# Substitutions in a minibinder against MinC

The target is the probable septum site-determining protein MinC from Marinospirillum.

Target sequence: MADAANPRLNLVTTPFRLKGTSLPATLMQPNTDRLHLLETELKQRLAKGNSLLKAAPLVVELKDLESFNLRGFQKLCTDLGIQLVAIRSADSAFQSEAKSLGLMALNTQERPLVAANQEELGASKVYEGSVRSGQQLVHEKGDLIVLGSVNPGGEVLASGQIHVYGALRGRALAGIHGDVQARIFTLGLKAELVAIAGHYQTSLDSKAIQTGEAVCIALQDEKLVISKLSGMS

Starting binder sequence: SNERIKRLIERTLRALERAPDNPRNRIRKHKLRIYYNVLIDALASSSSGSSSSYDFSPDFKERLIKYAEEAIRELE

Folding the sequences together gives this model.
Amino acid sequence: MADAANPRLNLVTTPFRLKGTSLPATLMQPNTDRLHLLETELKQRLAKGNSLLKAAPLVVELKDLESFNLRGFQKLCTDLGIQLVAIRSADSAFQSEAKSLGLMALNTQERPLVAANQEELGASKVYEGSVRSGQQLVHEKGDLIVLGSVNPGGEVLASGQIHVYGALRGRALAGIHGDVQARIFTLGLKAELVAIAGHYQTSLDSKAIQTGEAVCIALQDEKLVISKLSGMS
Amino acid sequence: SNERIKRLIERTLRALERAPDNPRNRIRKHKLRIYYNVLIDALASSSSGSSSSYDFSPDFKERLIKYAEEAIRELE
């Protein structure tokens, strides 16, 4: 427990973070405006256990239709337990109606719903070689992949995940902007320090882990949990 | 070495206070805050009697001091 004169610092200073993500959605493209026909077909597919309709949000694309009962379709989806979230249409009247119903209105010229990470841009950074004592690698905008070992005294930091395809004997700090879902992967854990989003453990070679096996380090209930990769399925 | 850790804790707080909050310093301050907390835990482990939650051997404490000093210099 921290000394009362020297309290621990809060490493997370904001109540939330925004991060772009991609969610699969089902795109429905009706070729008719006759709601009863759509209802019959939707009911049949749901009865057969169609996972696209059960598990994913629905986007309906309104193309080459002069009219469409969007309010009625929305109610139908609600009654069937289908999560209608958006329409896609080039028609400004359909777009206006969708907005009035609380639906997202996508233009045909726009990118797919939640298609890309909009908060930060960045590809994984790949480093070929080992990280030596006194050496530091930092990737501020994504995952860091080390094709080698991180030796004692070496340090690697990433805003995302860290992969060490070798032994992690030095220090690794993932999720440095607060991403509690970031993980650290290594082929052999003997680290001086590991941290995910500010939650850390030191001297991991003495007690908690078996050397020589590939492991994943993740944050679970504010504690670092180490698991074998061969058991992660 | 506990006195060195205590002085380093104070030095760490001063460095964090003086360094502006800008994009260049965000990662550096994040790292230094982690080392500050590790220093606190290292000092608390000297009190003994507690479960040996983590390895704060004298050798590791010396390396910790070096790492924290490096993190402070990166921020300055």

All structures and binding outcomes described here are produced by a model rather than measured.

## Ile34→Gln

Ile34→Gln, in the binder's second helix, comes out behind the starting design in the prediction, so that design remains the parent, the best so far. Isoleucine rests against the target's Leu173, Gly198 and Tyr200. Glutamine trades Tyr200 for Ala195, the pose shifts, and hydrogen bonds to the target's Ile176 and His177 disappear. A polar amide probably suits this largely nonpolar patch poorly.

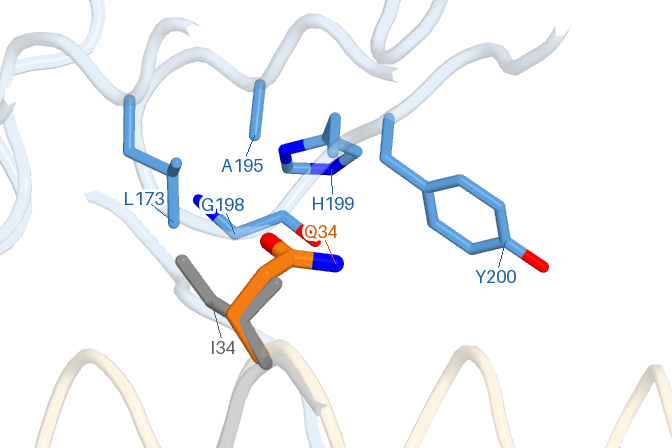
Ile34→Gln, with the old side chain in gray overlaid on the new pose, the new one in orange, and target residues including Leu173, Ala195 and Tyr200 in blue. Throughout, dashed lines are the polar contacts of just the one model drawn; the description keeps to bonds found in a majority of the models.

## Tyr54→Gln

The loop substitution Tyr54→Gln is more likely to bind, by the model, and this mutant becomes the parent. Tyrosine lies against the target's Gln201, whereas glutamine hydrogen-bonds to both backbone and side chain of the neighbouring Thr202. These bonds appear to outweigh a lost backbone hydrogen bond from binder Asn37 to target Tyr200.

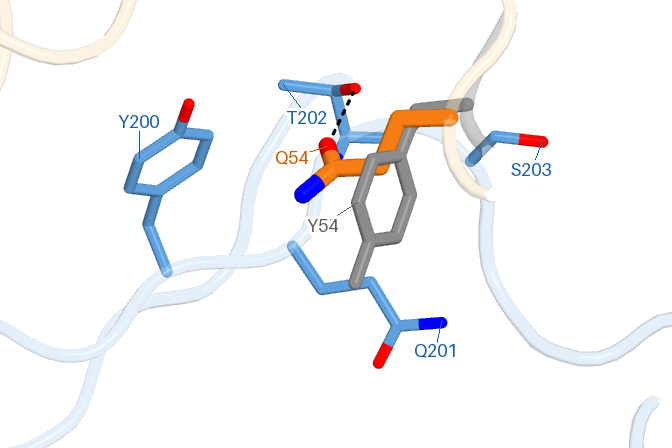
Tyr54→Gln beside target Tyr200, Gln201, Thr202 and Ser203.

## Val38→Ala

With Val38→Ala in helix 2, the mutant falls behind in the prediction and is dropped. Both residues contact the target's Tyr200, but alanine presumably covers less of its aromatic ring. Contacts gained elsewhere do not compensate.

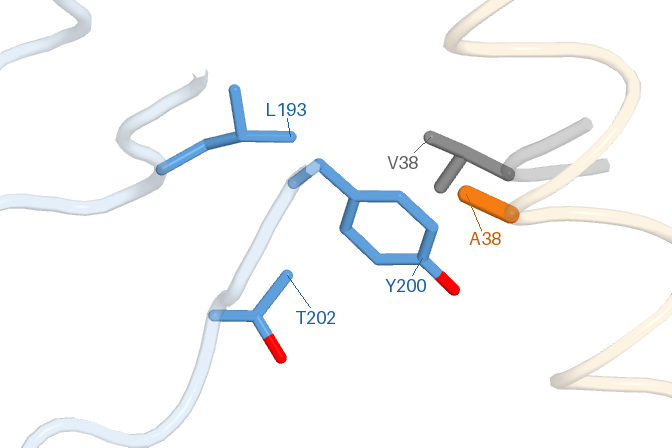
Val38→Ala near target Leu193, Tyr200 and Thr202.

## His30→Tyr and Asp41→Arg

Combining His30→Tyr and Asp41→Arg in helix 2 makes binding far less likely, by the model, and neither is kept. Tyrosine still touches the target's Ile176 but moves the backbone hydrogen bond from there to Gly198. Arginine pairs with target Asp205, abandoning aspartate's salt bridge to Arg8 and hydrogen bond to Tyr200, and the pose shifts. The charge reversal is a plausible cause, although its effect cannot be separated from that of the larger ring.

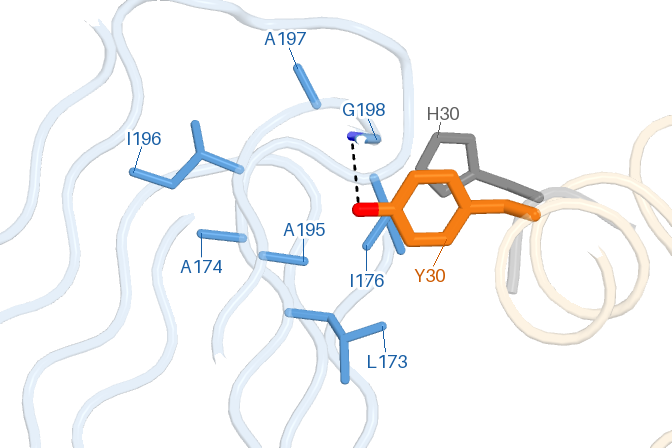
His30→Tyr among target residues including Ile176, Ala197 and Gly198.

## Lys31→Arg and Ser48→Gly

Lys31→Arg in helix 2, together with Ser48→Gly in the loop, comes out ahead in the prediction, and both are carried forward. Like lysine, arginine lies along the target's Glu155 and Leu157 and forms a salt bridge with the glutamate, though it also approaches the like charge of target Arg171. Binder position 48 makes no lasting contact before or after. The contacts do not clearly explain the gain, and neither substitution can take sole credit.

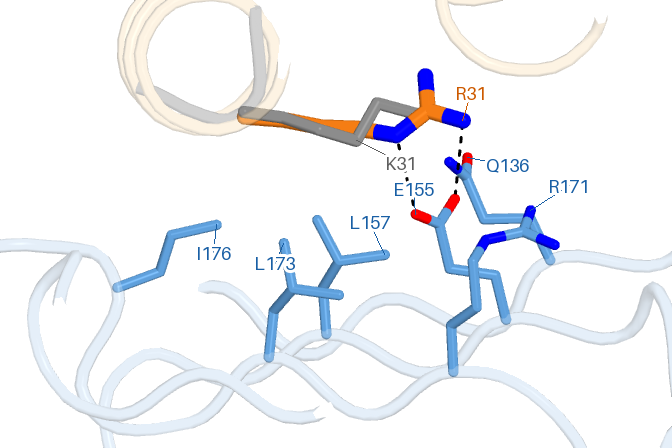
Lys31→Arg with nearby target residues, including Glu155, Leu157 and Arg171.

## His30→Ala

By the model, His30→Ala in helix 2 makes binding more likely, giving a new parent. Histidine contacts the target's Ile176 and His177, while alanine retains only Ile176. Meanwhile binder Ile34 reaches target Ala195, and binder Gln54 gains a hydrogen bond to the backbone of target Tyr200. A small, helix-favoring residue may let the surrounding interface settle more closely.

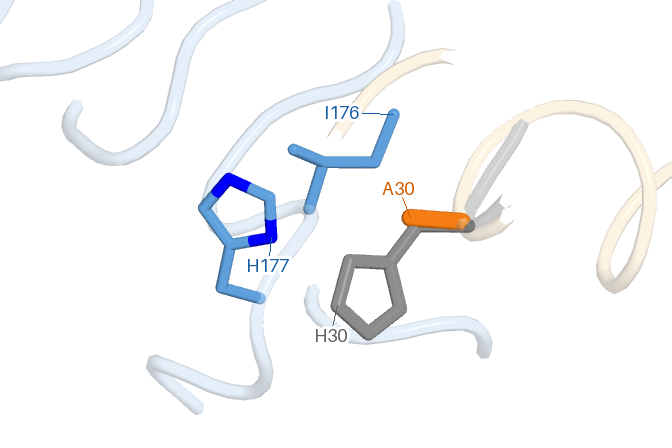
His30→Ala beside target Ile176 and His177, with the old binder overlaid on the new pose.

## Glu74→Asp

Glu74→Asp, near the end of helix 3, lands far behind the parent in the prediction and is discarded. Glutamate only grazes the target's Gln136, and the shorter aspartate has no persistent partner. The binder adopts a different pose, which the loss of so marginal a contact does not explain.

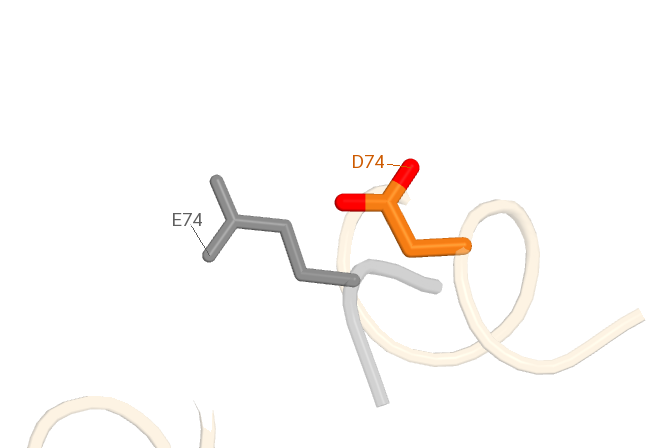
Glu74→Asp, with the old binder overlaid on the new pose and no target residue close enough to draw.

## Ala44→Leu

The helix 2 mutant Ala44→Leu is about as likely to bind as the parent, by the model, and is not adopted. Alanine has no regular contact with the target, and leucine merely brushes its terminal Met1 and Ala2. The added hydrophobic bulk seems to find little to bury against.

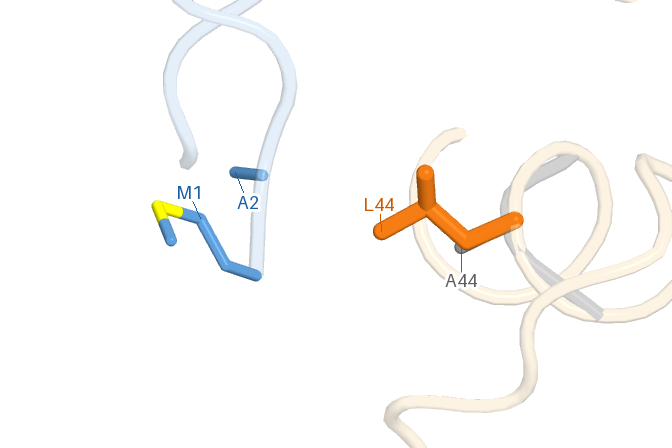
Ala44→Leu near target Met1 and Ala2, with the old binder overlaid on the new pose.

## Gly49→Ser and Tyr67→Gln

Pairing Gly49→Ser in the loop with Tyr67→Gln in helix 3 puts the mutant behind in the prediction, so the parent stands. Binder position 49 has no stable contact in either form. Tyrosine lies against and hydrogen-bonds to the target's Arg171 and Glu192, whereas glutamine only skims Gly153, Glu155 and Arg171. Losing the ring and its hydroxyl is the likelier cause, though it is not tested alone.

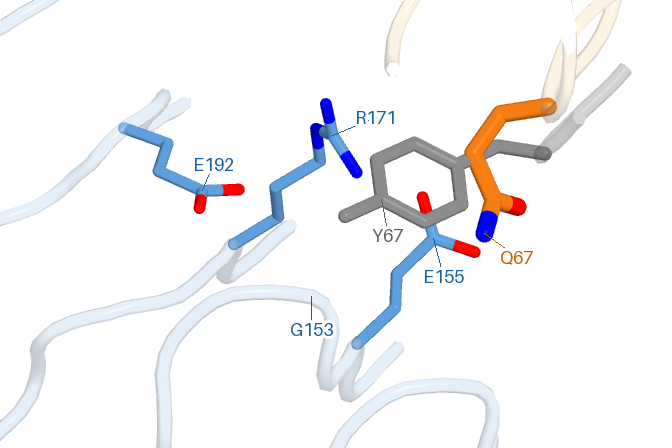
Tyr67→Gln facing target Gly153, Glu155, Arg171 and Glu192.

## Asp41→Phe and Gln54→Met

A mutant carrying Asp41→Phe in helix 2 and Gln54→Met in the loop is far less likely to bind, by the model, and is rejected. Phenylalanine gives up the salt bridge to target Arg8 and makes only glancing contact with target Tyr200. Methionine loses glutamine's hold on the target's Tyr200, Gln201 and Thr202, and the pose shifts. Neither nonpolar side chain can reproduce the original hydrogen bonds, so either or both may be responsible.

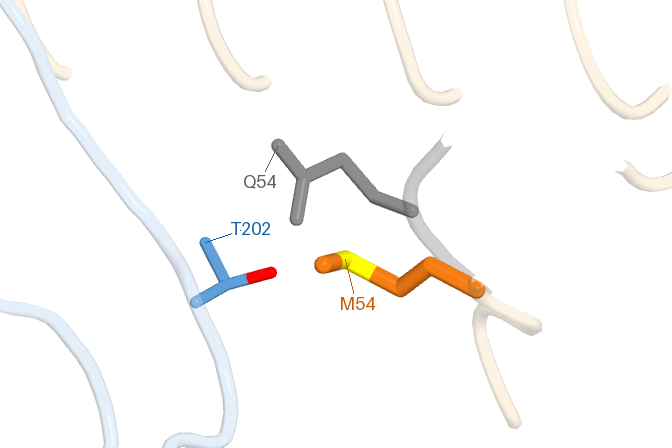
Gln54→Met near target Thr202, with the old binder overlaid on the new pose.

## Ile27→Leu and Arg63→Lys

Ile27→Leu in helix 2 and Arg63→Lys in helix 3 leave the prediction essentially unchanged, and the parent is retained. Leucine keeps contact with the target's Val138, Glu140 and Ile176 while losing Leu157 and His177. Lysine preserves the salt bridge to target Glu192. Conserving hydrophobicity at one site and positive charge at the other appears sufficient.

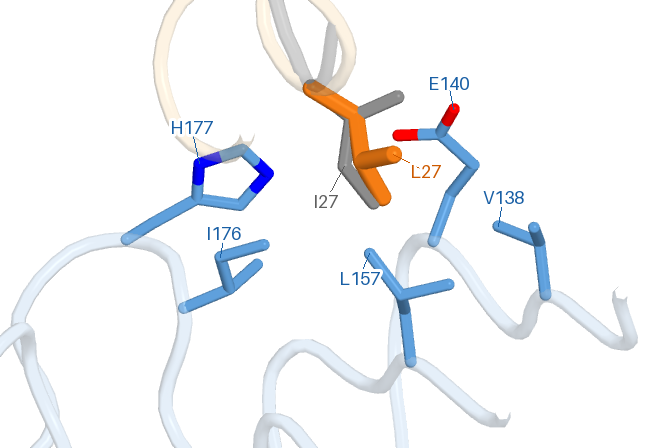
Ile27→Leu among target Val138, Glu140, Leu157, Ile176 and His177, with the old binder overlaid on the new pose.

## Arg26→Asn and Arg33→Tyr

The helix 2 pair Arg26→Asn and Arg33→Tyr comes out far behind in the prediction and is set aside. Binder Arg26 leans on the target's His177, which the shorter asparagine scarcely reaches, while binder position 33 has no consistent partner before or after. The pose shifts. The weakened contact or the removal of positive charge might contribute, but the cause is unresolved.

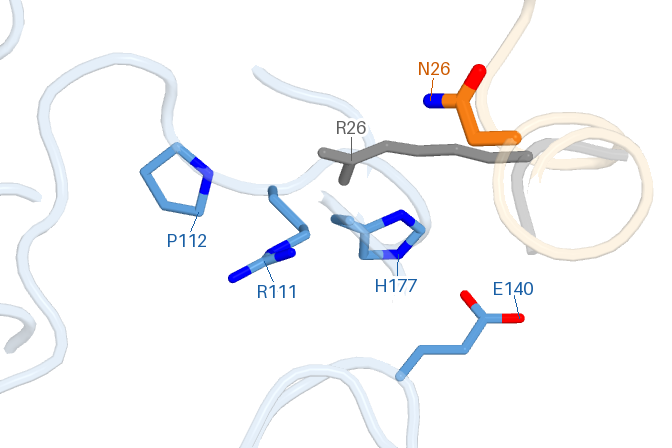
Arg26→Asn near target Arg111, Pro112, Glu140 and His177.

## Asn37→Leu and Phe60→Tyr

With Asn37→Leu in helix 2 and Phe60→Tyr in helix 3, the mutant draws roughly level in the prediction and does not replace the parent. Asparagine hardly meets the target's Tyr200, whereas leucine settles against it, Arg8 and Leu9. Tyrosine keeps phenylalanine's contact with target Thr202 and adds hydrogen bonds to the target backbone at Ala191, Glu192 and Thr202. The pose shifts, and these additional contacts bring no predicted advantage.

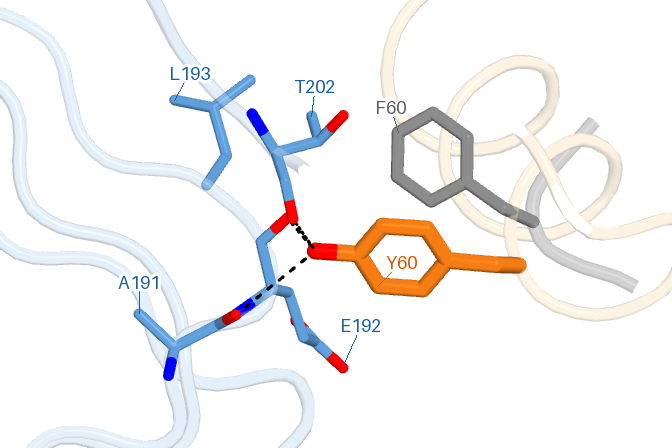
Phe60→Tyr beside target Ala191, Glu192, Leu193 and Thr202, with the old binder overlaid on the new pose.

## Arg26→Thr and Val38→His

Introducing Arg26→Thr and Val38→His into helix 2 makes binding far less likely, by the model, and both are dropped. The mutant cannot be placed reliably, so its contacts are unknown. Threonine may fall short of arginine's partner, target His177, and the larger, more polar histidine may fit poorly where valine meets target Tyr200.

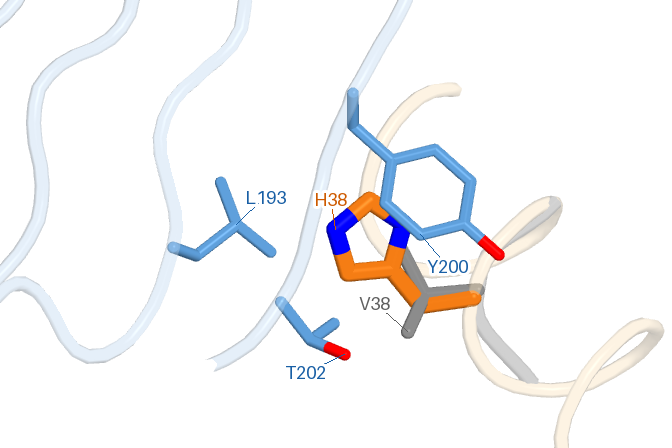
Val38→His laid onto the parent's pose, near target Leu193, Tyr200 and Thr202.

## Ile34→Val and Glu74→Asp

Ile34→Val in helix 2, combined with Glu74→Asp in helix 3, is about even with the parent in the prediction and is not carried forward. Valine retains the target's Leu173 but loses Ile176, Ala195 and Gly198, suggesting that a smaller hydrophobic residue can serve. Aspartate again lacks a regular partner. Its large penalty as a lone substitution does not recur, which the contacts leave unexplained and which cautions against treating binder Glu74 as essential.

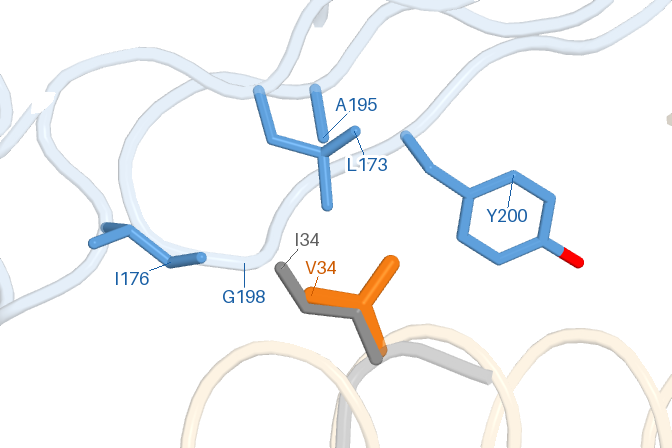
Ile34→Val facing target Leu173, Ile176, Ala195, Gly198 and Tyr200.

## Glu17→Asp and Arg31→Lys

The modelled likelihood of binding hardly moves with Glu17→Asp in helix 1 and Arg31→Lys in helix 2, so the parent stays. Binder position 17 makes no sustained contact either way. Lysine keeps the salt bridge to target Glu155 and the contact with Leu157, without arginine's close approach to Arg171. Either long, basic side chain seems acceptable.

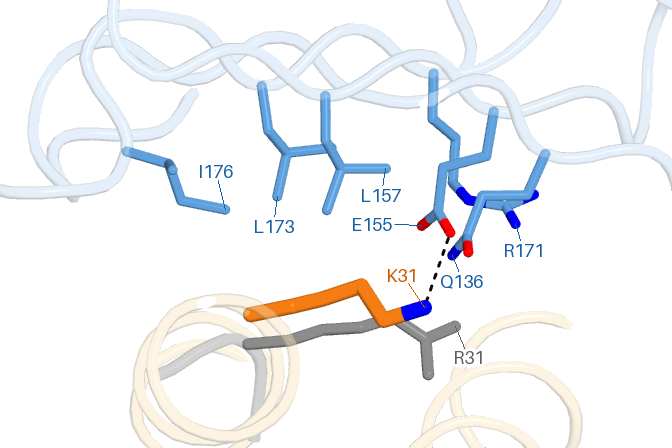
Arg31→Lys among target residues including Glu155, Leu157 and Arg171.

## Ile34→Lys and Tyr36→Leu

Together, Ile34→Lys and Tyr36→Leu in helix 2 fall far behind in the prediction and are rejected. No dependable pose emerges. In the parent, binder Tyr36 has no lasting contact, whereas Ile34 sits against the target's Leu173, Ile176, Ala195 and Gly198. Burying a charge there is the probable difficulty, consistent with the glutamine mutant, although Tyr36→Leu may contribute.

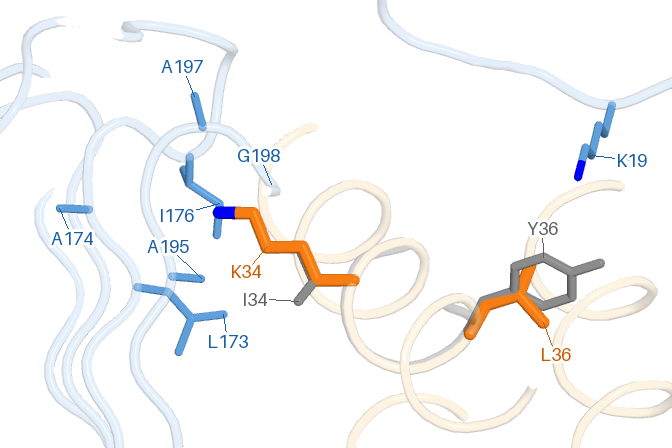
Ile34→Lys and Tyr36→Leu laid onto the parent's pose, with target residues including Leu173, Ile176 and Ala195.

## Tyr35→Leu

Tyr35→Leu in helix 2 is less likely to bind, by the model, and is not kept. Tyrosine hydrogen-bonds to the target's Glu155 and Arg171, while leucine, shorter and lacking a hydroxyl, finds no stable contact. The salt bridge from binder Arg63 to target Glu192 also disappears. These polar losses probably outweigh the hydrogen bonds gained elsewhere.

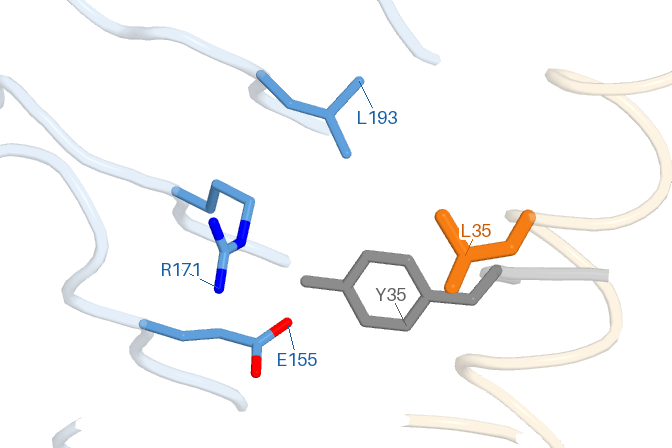
Tyr35→Leu near target Glu155, Arg171 and Leu193.

## The design with His30→Ala, Lys31→Arg, Ser48→Gly and Tyr54→Gln

The best design carries these four substitutions. It comes out far ahead of the starting binder in the prediction, and its interface is modelled with confidence.

Final binder sequence: SNERIKRLIERTLRALERAPDNPRNRIRKARLRIYYNVLIDALASSSGGSSSSQDFSPDFKERLIKYAEEAIRELE

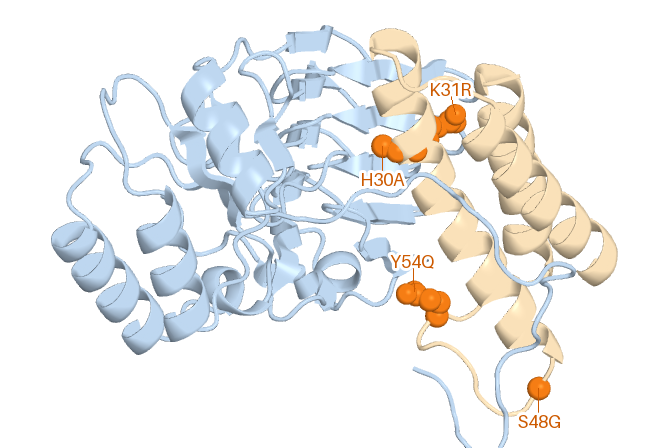
The whole final complex, with the target in pale blue, the binder in pale orange and side chains that differ from the start as orange spheres.

The predictions favor a binder whose second helix presents hydrophobic side chains to MinC: isoleucine or leucine at 27 against target Val138 and Ile176, isoleucine or valine at 34 against target Leu173, and valine at 38 against target Tyr200. At position 30, a small alanine is preferred to histidine.

Around this core, they favor matched polar groups. Basic residues at binder positions 31 and 63 pair with target Glu155 and Glu192, and aspartate at 41 with target Arg8. Tyrosines at 35 and 67 hydrogen-bond to target Arg171 and the nearby glutamates, while glutamine at 54 engages the target backbone at Tyr200 and Thr202. An aromatic residue at 60 covers target Thr202, and arginine at 26 meets target His177.

The predictions disfavor a polar residue at binder position 34, a smaller one at 38, and leucine in place of Tyr35. On the weaker evidence of paired substitutions, they also disfavor a charge at 34, histidine at 38, nonpolar residues at 41 and 54, charge reversal at 41, and shorter replacements for Arg26 or Tyr67.